Editing an antibody against the TNase-like domain of Drosophila SND1

An arginine flanked by two glycines sits just past the end of a target helix, within reach of both antibody chains. It belongs to the TNase-like domain of Staphylococcal nuclease domain-containing protein 1 (SND1) from Drosophila melanogaster. All structures and binding effects here are computed, not measured.

Target sequence: KSLSGIVKQVLSGDTVVIRATKGAPPPEKQITFSHVLAPKLARRPGAGGDETKDEPWAWESREFLRKKLIGVEVTFTFDKPANSNREYGFVWIGKDKETGENVVESIVREGLVSVRREGRPTAEQQTLIELEDQARAAGRGKWSP

Starting antibody Fv: VH: QVQLQESGPGLVKPSETLSLTCTVSGFSVSDYAWHWVRQAPGKGLEWLGVIFGNGRTYYNTPFTSRLTISVDTSKNQFSLKLSSVTAADTAVYYCARFDSDNDHHWGQGTLVTVSS VL: EIVLTQSPDFQSVTPKEKVTITCRASQSVYKYLHWYQQKPDQSPKLLIKHADKLESGIPSRFSGSGSGTDFTLTINSLEAEDAATYYCQQSFTVQFTFGQGTKLEIK

Predicted structure:
Amino acid sequence: KSLSGIVKQVLSGDTVVIRATKGAPPPEKQITFSHVLAPKLARRPGAGGDETKDEPWAWESREFLRKKLIGVEVTFTFDKPANSNREYGFVWIGKDKETGENVVESIVREGLVSVRREGRPTAEQQTLIELEDQARAAGRGKWSP
Amino acid sequence: QVQLQESGPGLVKPSETLSLTCTVSGFSVSDYAWHWVRQAPGKGLEWLGVIFGNGRTYYNTPFTSRLTISVDTSKNQFSLKLSSVTAADTAVYYCARFDSDNDHHWGQGTLVTVSS
Amino acid sequence: EIVLTQSPDFQSVTPKEKVTITCRASQSVYKYLHWYQQKPDQSPKLLIKHADKLESGIPSRFSGSGSGTDFTLTINSLEAEDAATYYCQQSFTVQFTFGQGTKLEIK
Repeated sequence: KSLSGIVKQVLSGDTVVIRATKGAPPPEKQITFSHVLAPKLARRPGAGGDETKDEPWAWESREFLRKKLIGVEVTFTFDKPANSNREYGFVWIGKDKETGENVVESIVREGLVSVRREGRPTAEQQTLIELEDQARAAGRGKWSP
Repeated sequence: QVQLQESGPGLVKPSETLSLTCTVSGFSVSDYAWHWVRQAPGKGLEWLGVIFGNGRTYYNTPFTSRLTISVDTSKNQFSLKLSSVTAADTAVYYCARFDSDNDHHWGQGTLVTVSS
Repeated sequence: EIVLTQSPDFQSVTPKEKVTITCRASQSVYKYLHWYQQKPDQSPKLLIKHADKLESGIPSRFSGSGSGTDFTLTINSLEAEDAATYYCQQSFTVQFTFGQGTKLEIK
């Protein structure tokens, strides 16, 4: 399935909130990027709760998406695994994925997220692994100490 | 401070295997990507290949059948073996780490001459 | 393989003058183009990364520009110490490539 919308919020280097253009109020979807994992952002302190610090590159990965995507029309896929509250997908800038920039590929190429290695890789995962290797070879983002 | 130092024989006979080691200080070889680059006398720079911390390698296409890059984590070293050498393989060999967000690091280079 | 072609191969220049060196890629490398300086018997030294980002400690007379396939290194007021060979290098693909080099001499 695919839909289009406007990126309203970027929660992390791998998670965005996309708002439809119609509705009162327009519905929103939270999409976590398929096959990748961004460095973790700090948790806010709660009453008596633990706080954490940003992992290296966590802020930068979110900023990459914020600068690229906030207010931008995107086309995205989504799928909700049976055992998960999360919807996962890919995001392209613009109205169609054939001409649009694949944002998941872009952030992997910059070295700002890691590619998950689970089981035998699909063609999509293999493409992302190759992009990660480009970032690794060049010491980009998280692949720089 | 990261430092890279090449070592190995300076003279190799034709048809034999050229073998070099790069000793790394300041970082663990298992954490990053490590490259070999060479430069024939009077010529330009030629990228040979890279090894990643997980052992995966990529080699420059003309060298795919002759080049092996490996890592020895116990000695914090990575190595190059180039088989079946000819005079065309005479060059200064550099080990290097490329880093888009920090400084690049190059070894001082070591000349390897291929001669009878 | 991405081929990088530099121009000129060689240039002899008077101090204080402006020098321009170009690098053309056989296909787009986006912003992933870098410039190095190499003096005799030394390892290459990074000057510019990502087309136009001046490396720390490099004099401001050096600058870079371009994206995609066409890139330029500029030395705005040449100093005698700038005599060296200059290389462009792309890191867009895992297989890095270098330009053939531009040798710069000072009279």

That arginine is target R140. The helix before it presents D133, Q134, R136, A137 and A138, and its loop runs on to S144 and P145. Target W57, R109 and E110 lie alongside. Numbering is sequential along each chain, and residues without a heavy-chain or light-chain label are the target's. Each candidate is made from, and compared with, the incumbent, the best design so far.

1. Problem: Is heavy-chain D101S + light-chain Y30R likely to gain or lose affinity? The CDR-H3 aspartate rests against target W57 and S144 and hydrogen-bonds to the G141 backbone; the CDR-L1 tyrosine has no lasting contact. Solution: A gain is predicted, and both edits carry forward. The serine keeps the W57 contact, while the arginine sits near target R109 despite their like charges. The contacts do not explain the gain, and neither edit can be credited alone.

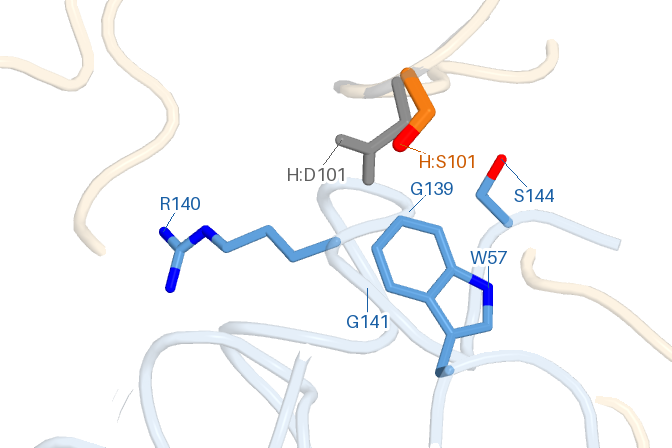
Heavy-chain D101S, with the old side chain gray, the new one orange, and target W57, G139, R140, G141 and S144 blue. Dashes in these pictures mark polar contacts in a single prediction; the description keeps to bonds found in a majority of the models.

2. Problem: What's the binding verdict on light-chain F92N? This CDR-L3 phenylalanine only grazes target R109, Q134 and R140. Solution: Favorable, with slightly stronger predicted binding, so the edit is kept. The asparagine brushes Q134 and R140, and light-chain R30 now leans on R109. A small polar residue may suit these polar surroundings better than an underused ring.

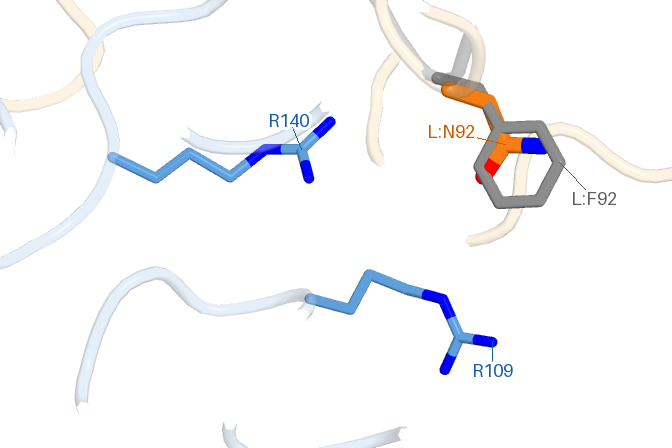
Light-chain F92N beside target R109 and R140.

3. Problem: Tighter or looser binding after heavy-chain F52N? The CDR-H2 ring lies across target D133, R136 and A137. Solution: Looser, by prediction, and the incumbent stays. The asparagine hydrogen-bonds to the helix backbone, but D133 loses its salt bridge with heavy-chain R56 and its hydrogen bond with heavy-chain Y58. The ring probably both covers the helix and helps position those neighbors.

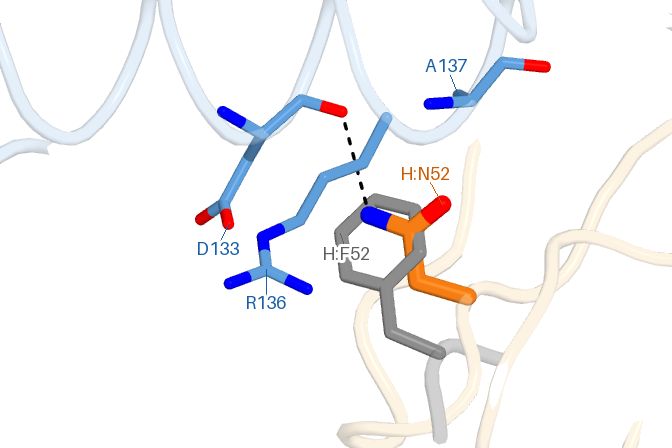
Heavy-chain F52N with target D133, R136 and A137.

4. Problem: Should heavy-chain H35W + S100D gain or lose affinity? The CDR-H1 histidine touches target A137 and bonds to its backbone; the CDR-H3 serine bonds to the A138 and G139 backbone and touches R140. Solution: A large loss is predicted, and both edits are dropped. The complex cannot be modelled reliably. Tryptophan may crowd the helix, but its effect cannot be separated from the aspartate's.

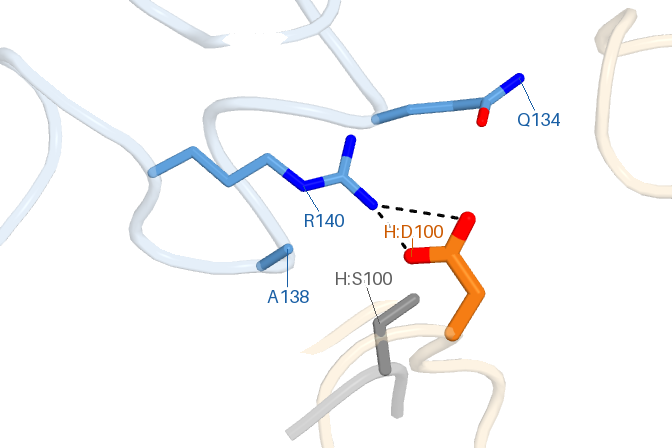
Heavy-chain S100D, with the incumbent laid onto the new pose, near target Q134, A138 and R140.

5. Problem: What's the verdict on heavy-chain S101D + light-chain R30Y, which restores two starting residues? The serine currently skims target W57, G139 and S144, and the arginine lies against R109. Solution: Unfavorable, with weaker predicted binding, so the incumbent stands. The aspartate regains its bond to G141, and the tyrosine touches R109. This agrees with candidate 1, again without showing which position matters.

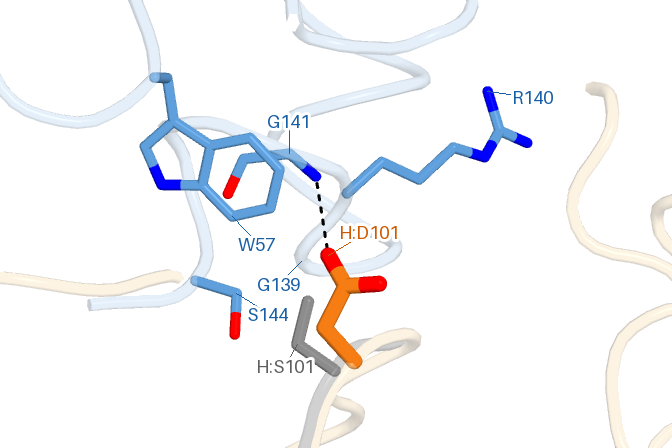
Heavy-chain S101D among target W57, G139, R140, G141 and S144.

6. Problem: Tighter or looser after light-chain R30D? The arginine rests against target R109, bringing two positive charges together. Solution: Slightly looser in the model, and the edit is not kept. The aspartate forms a salt bridge with R109, while heavy-chain N102 loses its hydrogen bond to S144. The new charge pair may not repay that loss and the cost of shedding water.

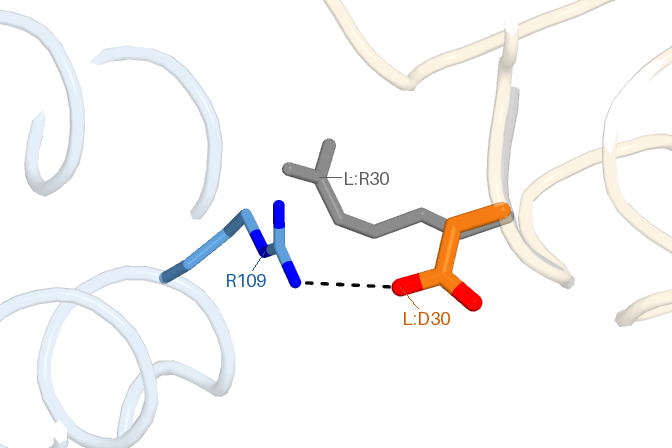
Light-chain R30D next to target R109.

7. Problem: Is heavy-chain R56Y + light-chain S91Q likely to gain or lose affinity? The CDR-H2 arginine forms a salt bridge with target D133, and the CDR-L3 serine's backbone bonds to R140. Solution: It is predicted to lose heavily and is discarded. No dependable pose emerges. Removing a charge partner of D133 or adding bulk beside R140 could each be responsible.

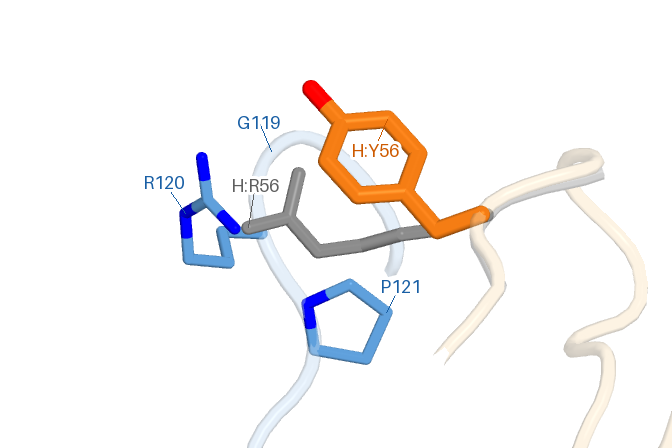
Heavy-chain R56Y, with the incumbent laid onto the new pose, near target G119, R120 and P121.

8. Problem: What's the binding verdict on heavy-chain S100K + light-chain S91L? Both serines contact target R140, and the heavy-chain one also bonds to A138 and G139. Solution: Unfavorable, with far weaker predicted binding, and neither edit survives. The leucine keeps the backbone bond to R140, but the lysine gives up A138 and G139 to touch S144, which loses hydrogen bonds to CDR-H3. Repulsion from R140 may displace the loop, though the leucine's bulk could contribute.

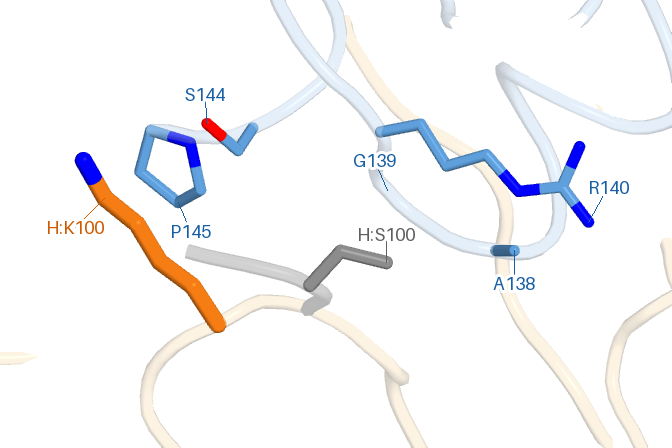
Heavy-chain S100K with target A138, G139, R140, S144 and P145.

9. Problem: Tighter or looser after heavy-chain Y58F + light-chain R30F? The CDR-H2 tyrosine touches and hydrogen-bonds to target D133; the arginine lies along R109. Solution: Looser, as computed, so the incumbent remains. Both new rings touch the same partners, but the bond to D133 goes with the hydroxyl. That is a plausible cost, although this pair does not isolate it.

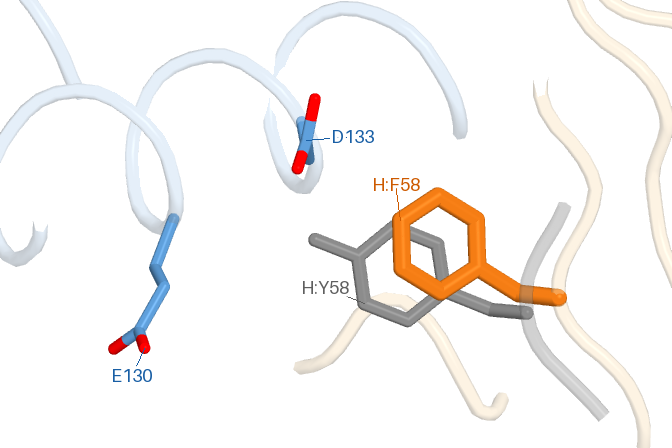
Heavy-chain Y58F beside target E130 and D133.

10. Problem: Should heavy-chain F52L + light-chain T93S + light-chain F96P gain or lose affinity? The heavy-chain ring covers target D133, R136 and A137. In CDR-L3, the threonine grazes Q134 and the phenylalanine covers A137 and A138. Solution: A loss is expected, and the edits are dropped. Leucine and serine keep their predecessors' contacts, but proline has no steady partner. Uncovering the helix alanines probably sacrifices hydrophobic contact, and proline may also reshape the loop.

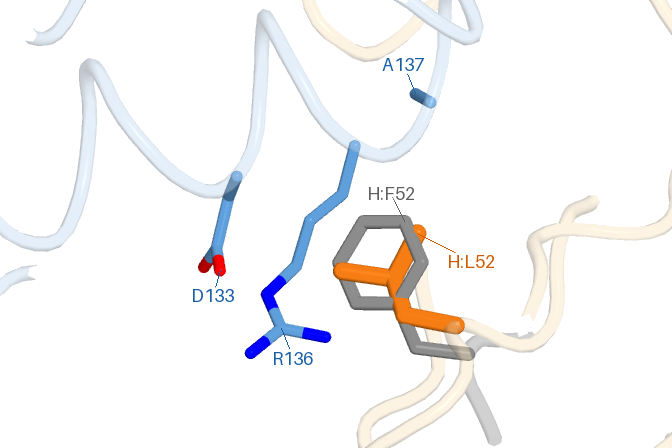
Heavy-chain F52L against target D133, R136 and A137.

11. Problem: What's the verdict on heavy-chain D99S + S100E + N102R, all in CDR-H3? The aspartate and asparagine hydrogen-bond to target S144, and the serine engages A138, G139 and R140. Solution: Favorable, with stronger predicted binding, making this the incumbent. The glutamate keeps the backbone pairing with A138 and G139 and adds a salt bridge to R140. The new serine bonds to S144, and the arginine to the S144 and P145 backbone. A better polar match along the target loop seems likely, with credit belonging to the set.

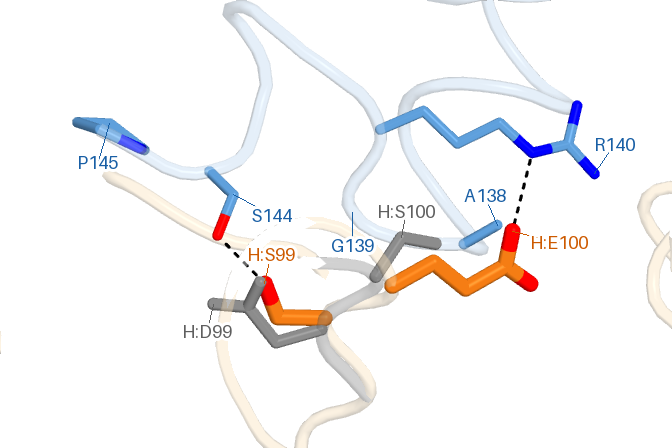
Heavy-chain D99S + S100E with target A138, G139, R140, S144 and P145.

12. Problem: Tighter or looser after light-chain R30F + K31Y? In CDR-L1, the arginine touches target R109 and the lysine forms a salt bridge with E110. Solution: Looser, the model suggests, and neither edit is kept. Phenylalanine still touches R109, while tyrosine offers E110 an uncharged hydrogen bond. Some heavy-chain bonds to S144 and P145 also vanish, so the cost may extend beyond the lost charge pair.

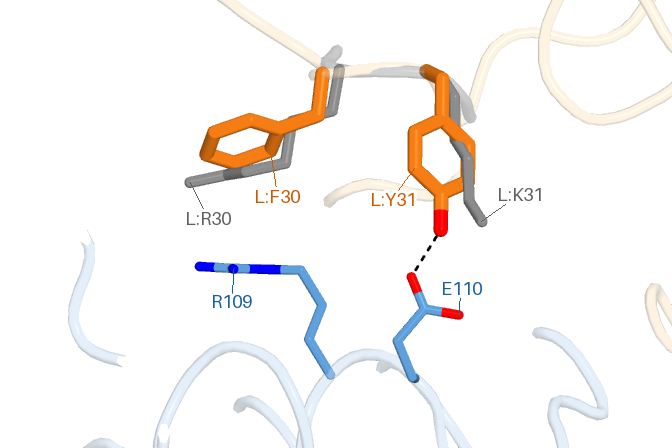
Light-chain R30F + K31Y beside target R109 and E110.

13. Problem: Is heavy-chain Y58H + heavy-chain S101G + light-chain S91A likely to gain or lose affinity? The tyrosine bonds to target D133. The heavy-chain serine touches W57 and bonds to G139 and G141, and the light-chain serine bonds to R140. Solution: Likely neither; predicted affinity holds, and the incumbent stays. Histidine preserves the D133 hydrogen bond, alanine keeps the backbone bond to R140, and glycine makes only faint contact. Both serine side chains appear dispensable in this combination.

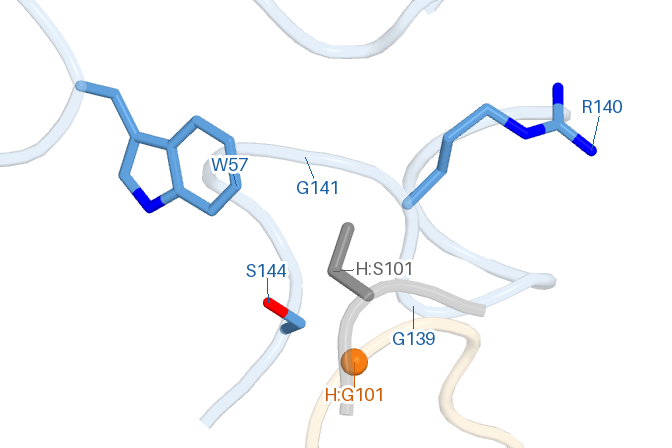
Heavy-chain S101G among target W57, G139, R140, G141 and S144.

14. Problem: What's the binding verdict on heavy-chain S99L + light-chain K31H? The serine hydrogen-bonds to target S144, and the lysine pairs with E110. Solution: Indifferent, with no real change predicted, so the edits are not adopted. Leucine rests on S144, and histidine hydrogen-bonds to E110. Each keeps its partner through different chemistry, which suggests tolerance, although opposing effects could cancel.

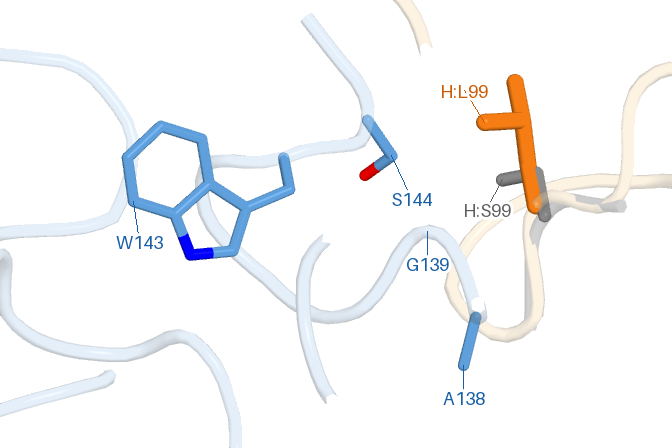
Heavy-chain S99L with target A138, G139, W143 and S144.

15. Problem: Tighter or looser after heavy-chain E100G? The glutamate lies against target A138 and R140, forms a salt bridge with the latter, and pairs backbones with A138 and G139. Solution: Neither, really, by prediction, and the incumbent keeps its glutamate. Glycine loses the salt bridge but retains the backbone pairing, which may be the more important interaction. The bridge from light-chain K31 to E110 also disappears.

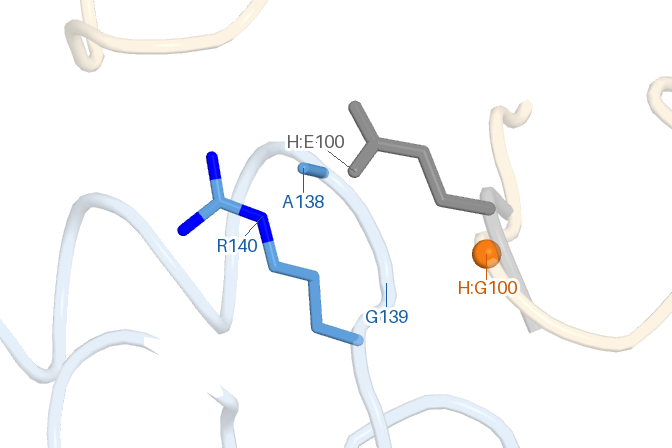
Heavy-chain E100G beside target A138, G139 and R140.

16. Problem: Should heavy-chain Y58F + heavy-chain S101G + light-chain S91A gain or lose affinity? The tyrosine bonds to target D133, the heavy-chain serine meets W57, G139 and G141, and the light-chain serine holds R140. Solution: A loss is predicted, and the candidate is set aside. Glycine and alanine keep backbone bonds, but phenylalanine touches D133 without bonding to it. Candidate 13 differs only in having histidine there, so a hydrogen-bond donor for D133 probably makes the difference.

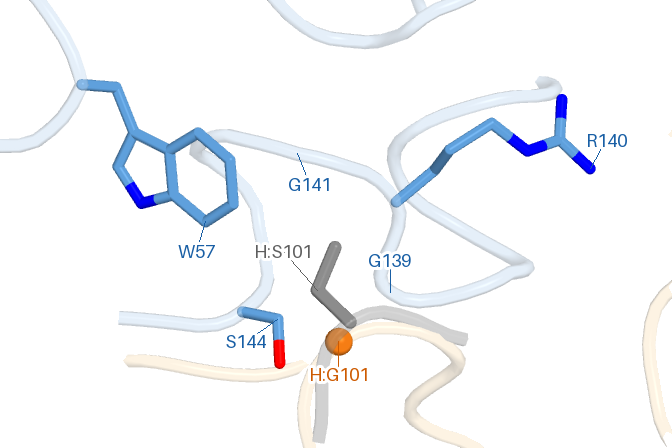
Heavy-chain S101G with target W57, G139, R140, G141 and S144.

17. Problem: What's the verdict on heavy-chain S101K? The serine touches target W57 and bonds to the G139 and G141 backbone. Solution: Indifferent; computed binding hardly moves, and the incumbent stands. Lysine gives up those bonds and lies against W57 and S144. Contact along its long side chain may make up for them.

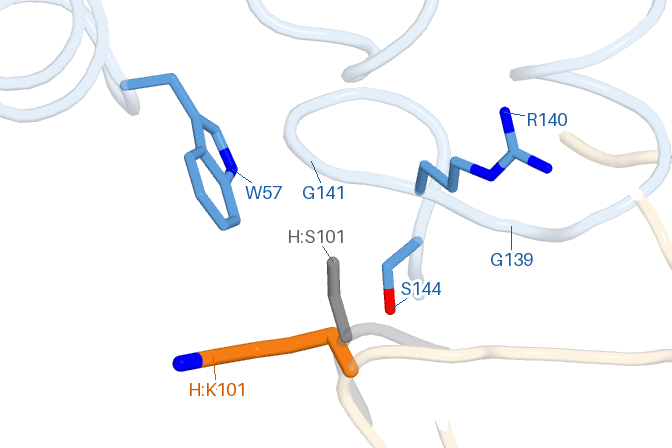
Heavy-chain S101K near target W57, G139, R140, G141 and S144.

18. Problem: Tighter or looser after heavy-chain F52H + light-chain K31R + light-chain V94R? The phenylalanine covers target D133, R136 and A137, the lysine pairs with E110, and the CDR-L3 valine sits on D133 and Q134. Solution: Far looser, by prediction, and all three are dropped. The binder's placement is too uncertain to read contacts from. Replacing two hydrophobic residues on the helix with polar ones may spoil the fit, but no single edit can be blamed.

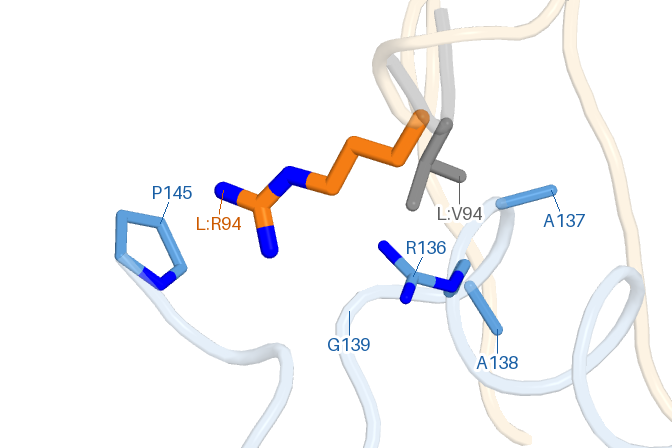
Light-chain V94R, with the incumbent laid onto the new pose, near target R136, A137, A138, G139 and P145.

19. Problem: Is heavy-chain E100A likely to gain or lose affinity? The glutamate holds target A138 and G139 through its backbone and R140 through its charge. Solution: A large loss is predicted, and the incumbent remains. No trustworthy pose is found. Losing the salt bridge is not a sufficient explanation, because glycine also lacks it and is tolerated. The contacts leave this result unexplained.

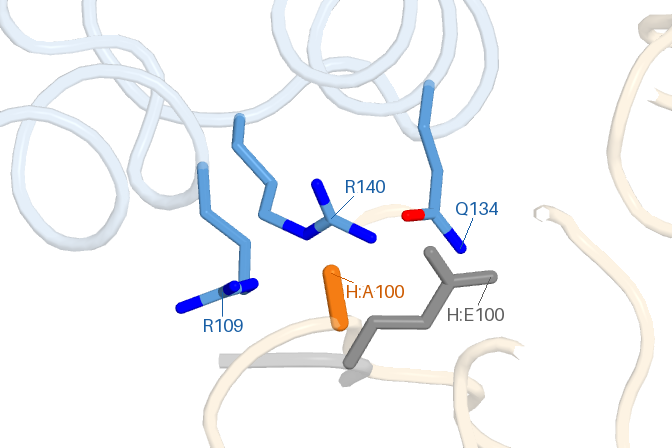
Heavy-chain E100A, with the incumbent laid onto the new pose, near target R109, Q134 and R140.

The best design is candidate 11, carrying heavy-chain D99S + S100E + D101S + N102R and light-chain Y30R + F92N. Its interface is modelled with confidence, and it is predicted to bind far better than the start.

Final sequence: VH: QVQLQESGPGLVKPSETLSLTCTVSGFSVSDYAWHWVRQAPGKGLEWLGVIFGNGRTYYNTPFTSRLTISVDTSKNQFSLKLSSVTAADTAVYYCARFSESRDHHWGQGTLVTVSS VL: EIVLTQSPDFQSVTPKEKVTITCRASQSVRKYLHWYQQKPDQSPKLLIKHADKLESGIPSRFSGSGSGTDFTLTINSLEAEDAATYYCQQSNTVQFTFGQGTKLEIK

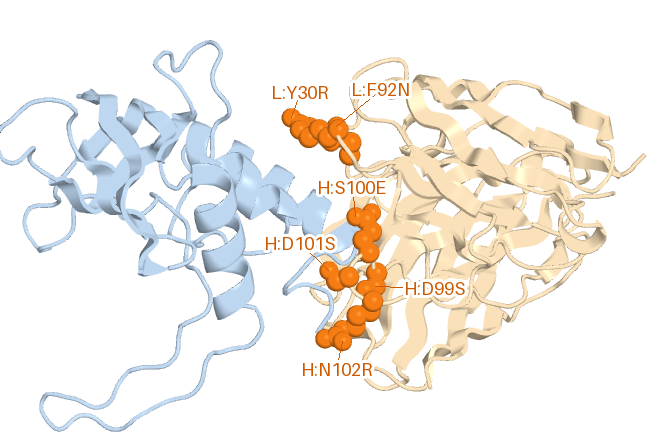
The final complex, with the target pale blue, the binder pale orange and side chains that differ from the start as orange spheres.

On the target helix, the predictions favor hydrophobic cover with polar partners for D133. Heavy-chain F52, light-chain V94 and light-chain F96 supply the cover, while heavy-chain H35 bonds to the A137 backbone. Heavy-chain R56 offers D133 a positive charge, and heavy-chain position 58 does best with a donor such as tyrosine or histidine.

Along the target loop, they favor backbone pairing from heavy-chain position 100 to A138 and G139, as glutamate and glycine both allow, and a small residue at light-chain position 91 beside R140. Heavy-chain R102 reaches S144 and P145, while heavy-chain positions 99 and 101 seem more permissive. Near R109 and E110, the favored light-chain residues are arginine at 30, lysine or perhaps histidine at 31, and, by a small margin, asparagine at 92.

The predictions argue against asparagine at heavy-chain 52, phenylalanine at heavy-chain 58 and alanine at heavy-chain 100. Combined edits also cast suspicion on lysine or aspartate at heavy-chain 100, proline at light-chain 96, and added bulk at heavy-chain 35 or light-chain 91 and 94. Overall, they favor preserving the helix cover and backbone pairing over simply adding salt bridges.